The target was a protein containing a MerR-type helix-turn-helix domain. Its binding site combined an aspartate-rich loop, a short stretch of strands, and a helical face where arginines lay among hydrophobic side chains.

Target: MTAGTPLGRIDDDDYPAYTMGRAAEMLGTTPAFLRALGEARLITPLRSEGGHRRYSRYQLRIAARAREMVDQGTAIEAACRIIILEDQLEEAQRINEELRSGGAEASGDSSGSGRPAR

Starting antibody Fv: VH: QVQLLESGGKLVKPGGSLRLSCAASGFTFSNSGMIWIRQAPGKGLEWISYINKSGSTTIYADSLMGRFTISRDNAKNSLYLQMNSLRTEDTAVYYCARPDGPSDSDPDTDDYSYHWGQGTLVTVSS VL: DIVMTQSPLSLPVTPGEPASISCRSSQSVTYSPYLKELEWYLQKPGQSPQLLIYLASYRASGVPDRFSGSGSGTDFTLKISRVEAEDAGVYYCMQIFQGPRTFGGGTKVEIK

Structure prediction before any mutation:
């Protein structure tokens, strides 16, 4: 895991580039698997400019994590839940680290909000 | 259909400043992240900066040492690169590019394509 | 930043013969066995670079099947099964695994 950069310093590119068929091919899986990830609310395809269902590279990374777990015998619903919890844990740890390193800031900080949740 | 046109490259003395522009057409600019890439004469390609579709996230190559700023104006379909404290090693052709993904102008294909501008030359010399 | 190292720097090739270009990264650019986040580009003389291969092994639109990419982790290879005159130019690999993205130093393919 790359330290100091959420999502491994991926260039925050949510552009919906890959069709479901291409995404399934790249992941060595089927469209049915990708639909199951959507039903579990892990990832849902975005819409391209022309209205077509597409996946972003960020979403392919999430789907790849799920595929690895399923390949190792984890039920797909459990894999989705684990990934959601792992991401929540990483976020909680990041917030903890910011609070510890910014302890003096907490006493004097007027809102510095501008980091959108994804 | 997709067109990216860089402008603003010229001769500048070391220590000077220069702002490059990139005019975009043929796609919904506000839905795409954008990048700047440069190529010094006779040298290889160097990725230098990225900005996401809203402008809220920017990434820079460490080699820039904080001297450049990427920005965008989605109402004008324009991408910018503000370059300060220019050095002779910043002499290069500067390209803007649309990153990653199939062309939206052909929604039925799984083609993966990029678009690059033709480049604008910045020369930094005494 | 991830350093990308290409070899050879120059590759003279007789038309019709195969060519092979290597790219090594300073750390893994493979997010999973299925997502190898490495691209290959060709810059012909006087032109902007064009994408040849994405995600290590997938050919971009219009790229002939004589081009193939392979590799994993830190080691990647671009192969041209039978080089043609139009293949002359400088080939670059680029990692997209993390920002900032970084190019290899380039491999100049010359037709003898």
């Amino acid at each position: 895991m790359t330290a100091g950069t959420p999502l491994g310093r991926i260039d925050d590119d949510d552009y919906p580039a890959y069709t479901m068929g291409r995404a399934a091919e790249m992941l060595g899986t089927t469209p049915a698997f990708l639909r199951a990830l959507g039903e579990a609310r892990l990832i849902t395809p975005l819409r391209s400019e022309g209205g077509h269902r597409r996946y972003s590279r960020y979403q392919l990374r999430i789907a790849a994590r799920a595929r690895e777990m399923v390949d190792q015998g984890t039920a797909i619903e459990a894999a989705c839940r684990i990934i959601i919890l792992e991401d929540q844990l990483e976020e909680a740890q990041r917030i903890n680290e910011e609070l510890r390193s910014g302890g003096a800031e907490a006493s004097g900080d007027s809102s510095g909000s501008g980091r959108p949740a994804r | 259909q997709v067109q990216l046109l860089e402008s603003g490259g010229k001769l500048v003395k070391p220590g000077g400043s220069l702002r490059l522009s990139c005019a975009a057409s043929g796609f919904t600019f506000s839905n795409s992240g954008m990048i700047w890439i440069r190529q010094a004469p006779g040298k290889g390609l160097e990725w230098i900066s990225y900005i996401n579709k809203s402008g809220s996230t920017t990434i820079y190559a460490d080699s820039l040492m904080g001297r450049f700023t990427i920005s965008r104006d989605n109402a004008k379909n324009s991408l910018y690169l503000q370059m300060n404290s220019l050095r002779t090693e910043d002499t290069a052709v500067y390209y803007c590019a649309r990153p990653d993904g199939p062309s939206d102008s052909d929604p039925d294909t799984d083609d993966y394509s990029y678009h690059w501008g033709q480049g604008t030359l910045v020369t930094v010399s005494s | 930043d991830i350093v990308m190292t290409q070899s050879p720097l120059s590759l003279p090739v007789t038309p019709g013969e195969p060519a092979s270009i290597s790219c090594r990264s300073s750390q893994s650019v493979t997010y999973s066995p299925y997502l190898k986040e490495l691209e290959w580009y060709l810059q012909k003389p006087g032109q902007s670079p064009q994408l040849l291969i994405y995600l290590a092994s997938y050919r971009a639109s219009g790229v002939p099947d004589r081009f193939s990419g392979s590799g994993s982790g830190t080691d990647f290879t671009l192969k041209i099964s039978r080089v043609e005159a139009e293949d002359a130019g400088v080939y670059y690999c680029m990692q997209i695994f993390q920002g900032p993205r970084t190019f290899g130093g380039g491999t100049k393919v010359e037709i003898k």

None of these antibodies was made or assayed; all structures and outcomes were computed. Numbering is sequential along each chain. Each variant was built on the best design so far, the parent, and its replacements were carried forward only where stated.

## Light-chain R101A

R101A in CDR-L3 lowered predicted affinity. Light-chain Arg101 had packed against target Asp11 and formed a salt bridge with it, despite lying near target Arg57. The alanine variant could not be placed reliably, suggesting that the bridge outweighed the repulsion.

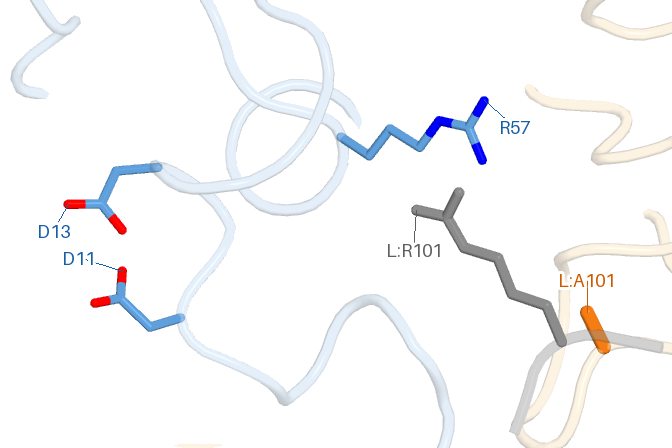
Light-chain R101A near target Asp11, Asp13 and Arg57, with the old side chain gray, the new one orange and target residues blue. In every panel, a dashed line is a polar contact in that particular model; the discussion ignores those that don't recur across predictions.

## Heavy-chain N31H, light-chain Y58E/F97W/G99A

For these four replacements, the computed consequence was a loss in binding. Heavy-chain Asn31 had grazed target Tyr15, and light-chain Tyr58 had rested on target Glu25 and Met26. The backbones of light-chain Phe97 and Gly99 had hydrogen-bonded to target Arg61 and Arg9, respectively. No dependable complex emerged. A glutamate beside target Glu25 may have been repelled, but no replacement could be singled out.

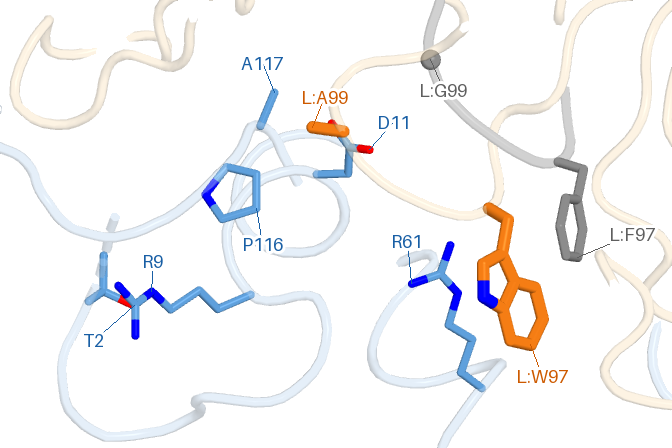
Light-chain F97W/G99A with target Arg9, Asp11 and Arg61.

## Light-chain Q98Y

The model suggested that Q98Y in CDR-L3 left affinity lower than before. The glutamine had only brushed target Arg9 and Ile10, yet with tyrosine the binding geometry became uncertain. Those faint contacts did not explain the loss.

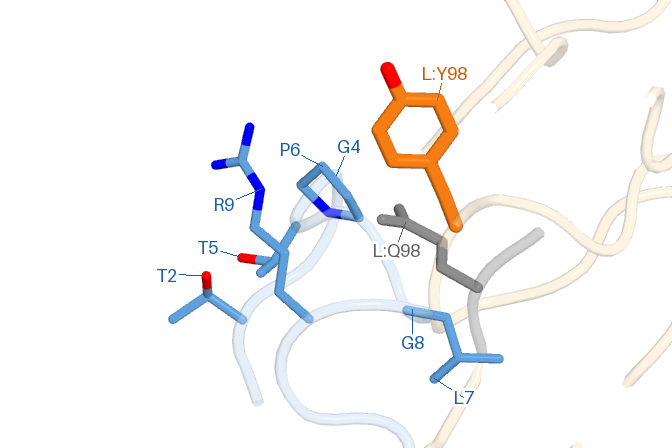
Light-chain Q98Y with the target's N-terminal segment, including Leu7 and Arg9.

## Heavy-chain D108H

Under D108H in CDR-H3, the interface was predicted to become stronger, and this variant became the parent. The aspartate had skimmed target His52, while histidine made no lasting contact. Removing a charge from an acidic antibody loop may have helped, but the contacts offered no explanation.

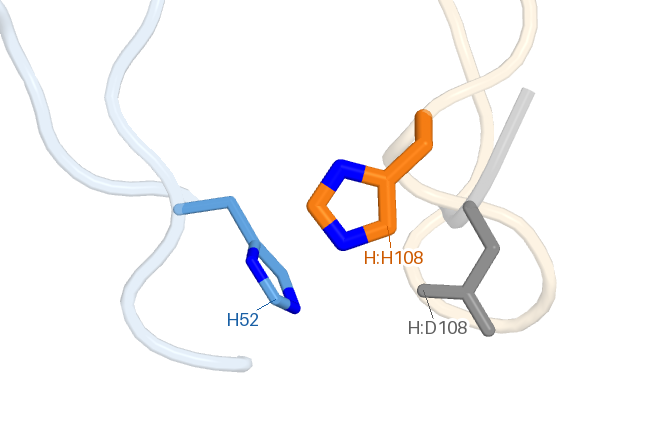
Heavy-chain D108H with target His52.

## Heavy-chain R98I/G101L/P102W/P107E

Predicted affinity fell with R98I/G101L/P102W/P107E in CDR-H3. Heavy-chain Ile98 lost the arginine's hydrogen bond and packing with target Tyr15, although heavy-chain Trp102 now lay against that ring. Heavy-chain Leu101 only grazed target Ala17, and heavy-chain Glu107 gave up the proline's contact with target His52. The added bulk apparently did not repay the losses, though the individual effects were unresolved.

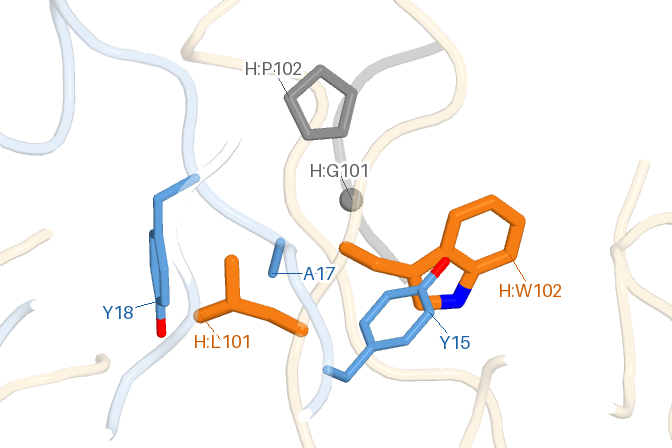
Heavy-chain G101L/P102W with target Tyr15, Ala17 and Tyr18, the parent overlaid on the variant's pose.

## Heavy-chain P99R

P99R in CDR-H3 brought a predicted loss in complex formation. The proline had scarcely reached target Asp12, whereas arginine formed a salt bridge with it. Among other adjustments, packing was lost between heavy-chain Ser32 and target Tyr15, and between light-chain Glu37 and target Arg57. In this loop, accommodating arginine may have cost more than the charge pair returned.

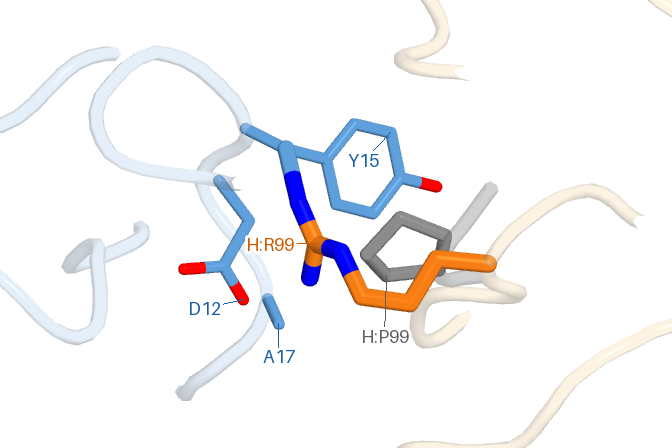
Heavy-chain P99R with target Asp12, Tyr15 and Ala17.

## Heavy-chain P99R/D100G/P102E/Y112I

The model gave P99R/D100G/P102E/Y112I a higher affinity, making it the new parent. Heavy-chain Arg99 both bridged to target Asp12 and packed against it. Heavy-chain Ile112 kept the tyrosine's contact with target Tyr18 and added Ala17. Heavy-chain Gly100, like the aspartate, only brushed target Tyr15, and heavy-chain Glu102 had no steady partner.

The antibody also shifted, letting heavy-chain Thr28 hydrogen-bond to target Glu49. Glycine may have freed the loop to accommodate its arginine neighbour, but the gain could be assigned only to the set.

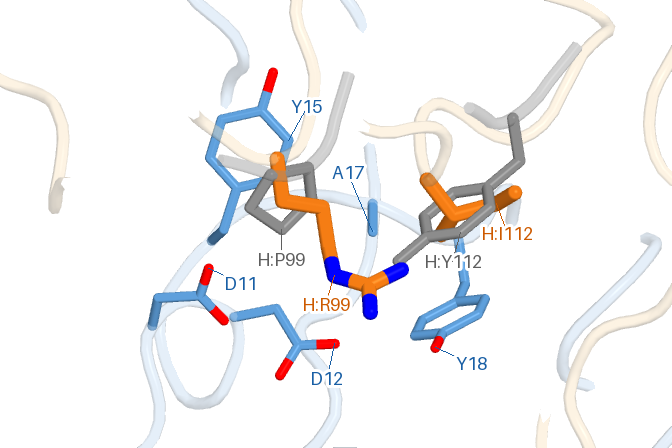
Heavy-chain P99R/Y112I with target Asp12, Ala17 and Tyr18.

## Light-chain Y58V

With Y58V in CDR-L2, the interface was expected to weaken. Tyrosine had spanned target Arg22, Glu25 and Met26. Valine no longer reached Glu25, and the hydrogen bond from light-chain Tyr54 to target Arg22 also disappeared. A broad ring probably covered this helix better than a short, branched side chain.

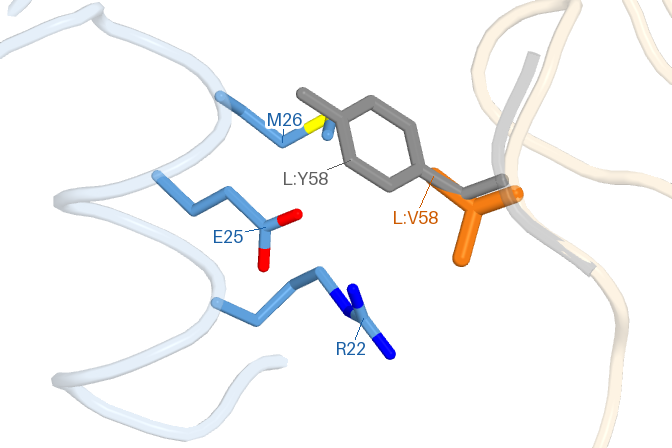
Light-chain Y58V with target Arg22, Glu25 and Met26.

## Heavy-chain R98I

R98I alone left predicted affinity about level. In this parent the arginine made only glancing contact with target Tyr15, so isoleucine, which had no stable contact, presumably sacrificed little.

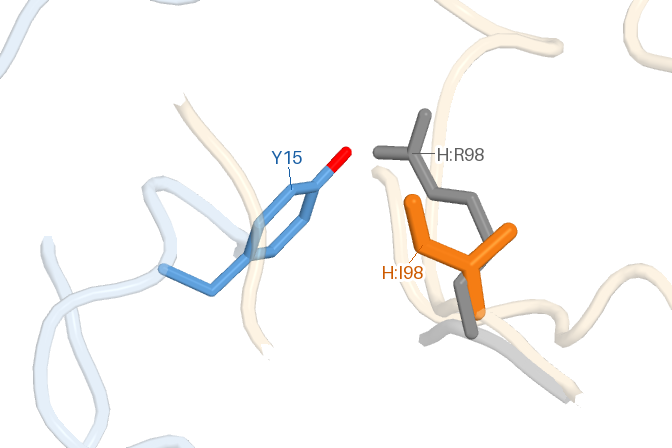
Heavy-chain R98I with target Tyr15.

## Heavy-chain I35L/S105P, light-chain S32Y/L55F

These four replacements made no clear difference to computed binding. Heavy-chain Leu35 lost a faint contact with target Asp11, while heavy-chain Pro105 met target Gly50. Light-chain Tyr32 lay along target Ala64, Arg65 and Glu68, and light-chain Phe55 extended to target Arg57 and Leu60. However, the antibody shifted, exchanging several polar contacts around target Ser48, Glu49 and Arg54. Gains and losses may have cancelled.

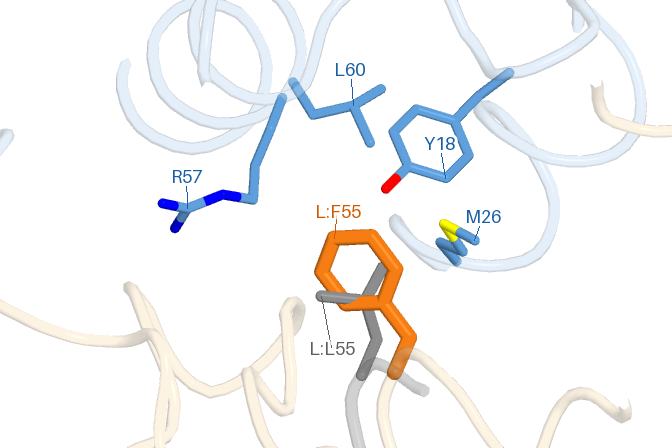
Light-chain L55F in the combined variant, with target Tyr18, Met26, Arg57 and Leu60.

## Light-chain L55F

The model suggested that L55F alone raised affinity, and it was carried forward. Leucine at this CDR-L2 position had touched target Tyr18 and Met26. Phenylalanine kept both and added target Arg57 and Leu60. The larger ring plausibly filled a mostly hydrophobic patch more completely, a benefit apparently offset by its companions in the preceding variant.

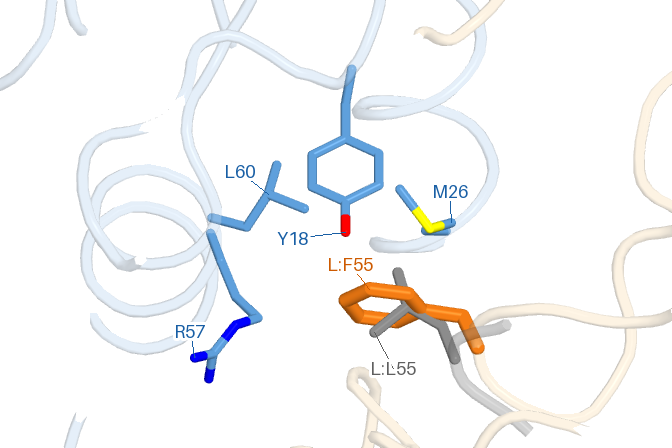
Light-chain L55F alone, with target Tyr18, Met26, Arg57 and Leu60.

## Heavy-chain G101V/I112Y, light-chain F55L/I96A

Under these replacements, the interface was predicted to become far weaker, and no reliable arrangement was found. Heavy-chain Gly101 had made a backbone hydrogen bond to target Tyr15, while heavy-chain Ile112 and light-chain Phe55 had shared target Tyr18. Light-chain Ile96 had held target Arg57 through packing and a backbone hydrogen bond.

Undoing L55F probably contributed. Both restored residues had occurred in well-defined complexes, however, which cast suspicion also on G101V, I96A or the combination.

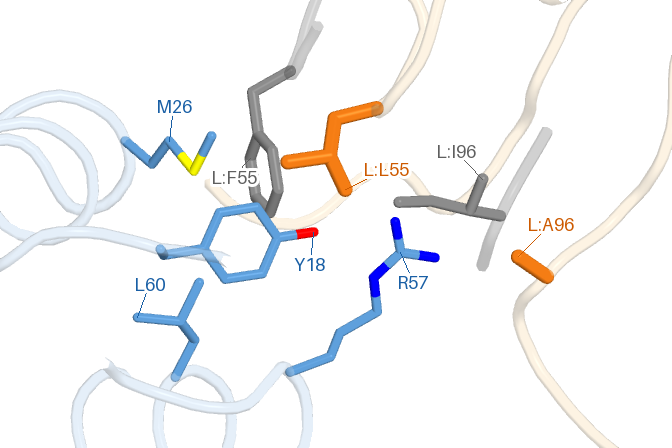
Light-chain F55L/I96A with target Tyr18, Met26, Arg57 and Leu60.

## Heavy-chain T57L

Predicted affinity stayed roughly flat with T57L in CDR-H2. Threonine had lacked a consistent partner, whereas leucine leaned on target Arg9. That contact was perhaps too peripheral to matter.

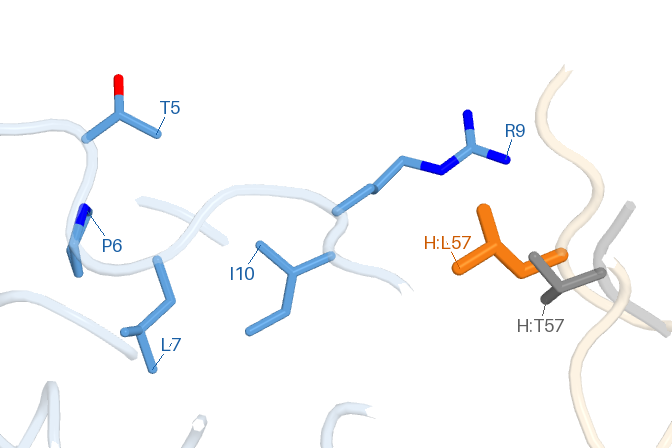
Heavy-chain T57L with target Leu7, Arg9 and Ile10.

## Heavy-chain D104S

D104S in CDR-H3 had little computed consequence for complex formation. Aspartate had formed a salt bridge with target Arg54 and hydrogen bonds with target Ser48, Gly50 and His52. Serine made only a backbone hydrogen bond to Ser48, while heavy-chain Ser105 took up the bond to target His52. That substitute bond, and the lower cost of desolvating serine, may have compensated.

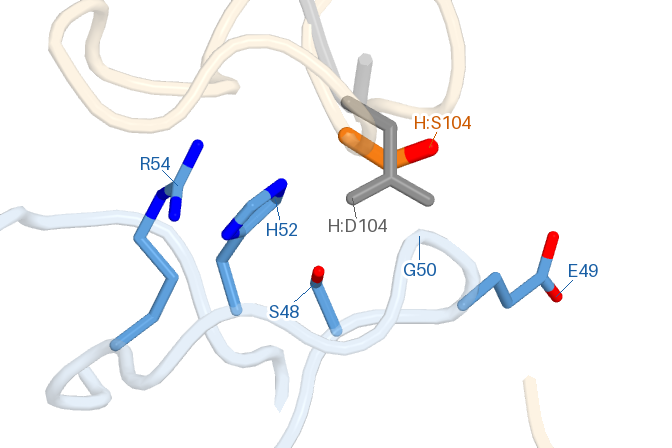
Heavy-chain D104S with target Ser48, Gly50, His52 and Arg54.

## Light-chain S32G

According to the model, S32G in CDR-L1 left affinity about where it was. Serine had just reached target Ala64 and Glu68, and glycine still grazed the latter, so the hydroxyl seemed to contribute little.

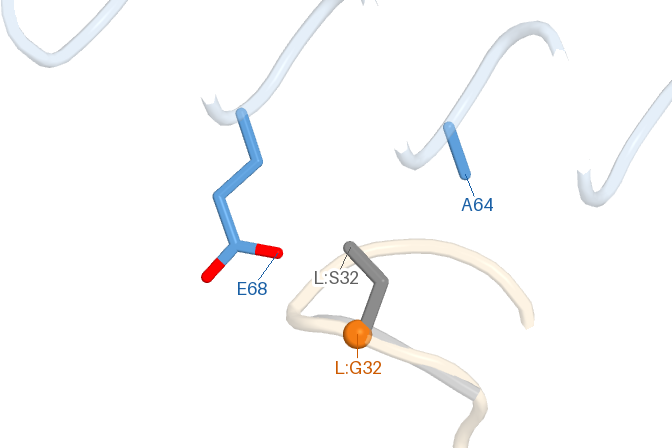
Light-chain S32G with target Ala64 and Glu68.

## Light-chain Y31R

Under Y31R in CDR-L1, the modelled interface became weaker. Both side chains packed against target Arg61, but arginine placed a second positive charge beside it. Repulsion was the likely cost, despite new contacts elsewhere with the target's acidic loop.

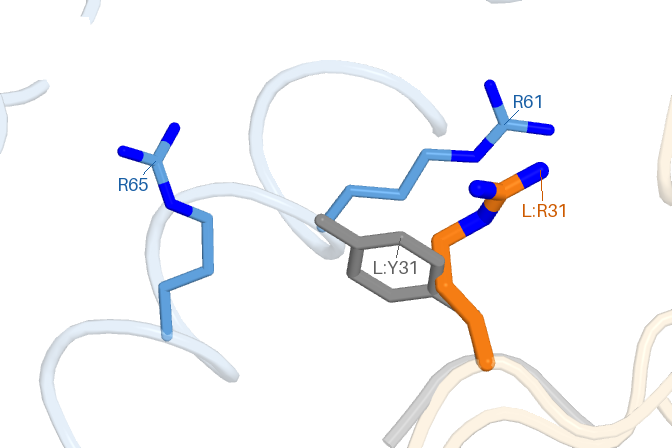
Light-chain Y31R with target Arg61 and Arg65.

## Heavy-chain R99K

R99K left predicted affinity essentially unchanged. Lysine preserved the packing against target Tyr15 but lost both packing and the salt bridge with target Asp12. As with P99R alone, that bridge appeared to offer little net benefit.

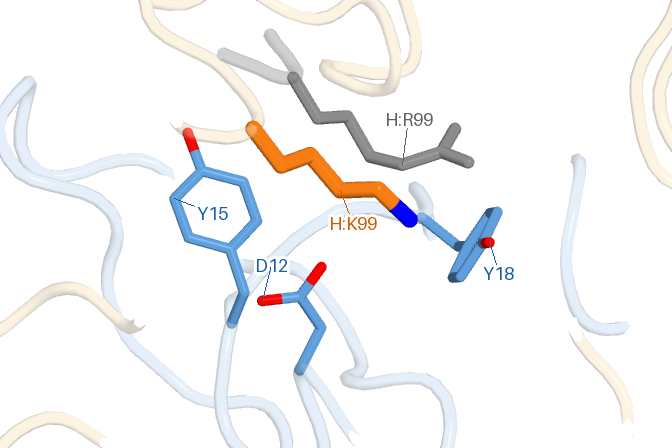
Heavy-chain R99K with target Asp12, Tyr15 and Tyr18.

## The resulting design

The best design carried heavy-chain P99R/D100G/P102E/D108H/Y112I and light-chain L55F, and was predicted to bind far better than the starting antibody.

Final sequence: VH: QVQLLESGGKLVKPGGSLRLSCAASGFTFSNSGMIWIRQAPGKGLEWISYINKSGSTTIYADSLMGRFTISRDNAKNSLYLQMNSLRTEDTAVYYCARRGGESDSDPHTDDISYHWGQGTLVTVSS VL: DIVMTQSPLSLPVTPGEPASISCRSSQSVTYSPYLKELEWYLQKPGQSPQLLIYFASYRASGVPDRFSGSGSGTDFTLKISRVEAEDAGVYYCMQIFQGPRTFGGGTKVEIK

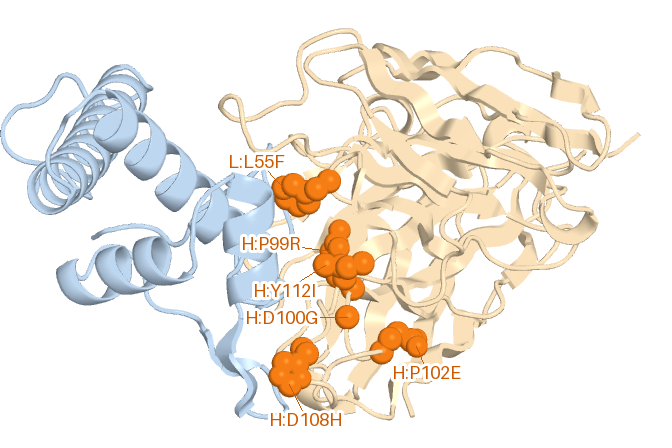
The final complex, with the target pale blue, the antibody pale orange and side chains differing from the start as orange spheres.

On the target's helical face, the predictions favored light-chain aromatics: Phe55 against target Tyr18, Met26, Arg57 and Leu60, Tyr58 across target Arg22, Glu25 and Met26, and Tyr31 beside target Arg61. At the acidic loop they favored keeping light-chain Arg101 opposite target Asp11. Light-chain Glu37 paired with target Arg57 and Arg61, and light-chain Tyr34, Leu35 and Ile96 supplied packing, although none of these four was varied alone.

In the heavy chain, CDR-H3 lay across target Tyr15, Tyr18 and Arg54. The predictions favored histidine over aspartate at heavy-chain position 108, and heavy-chain Arg99, Gly100, Glu102 and Ile112 as a group. Lysine served about equally at position 99, as did serine at 104, so a salt bridge alone was a poor guide to a residue's value. The predictions argued against shrinking the light-chain aromatics, placing positive charge beside target Arg61, removing the partner of target Asp11, or introducing a bulky ring at light-chain position 98.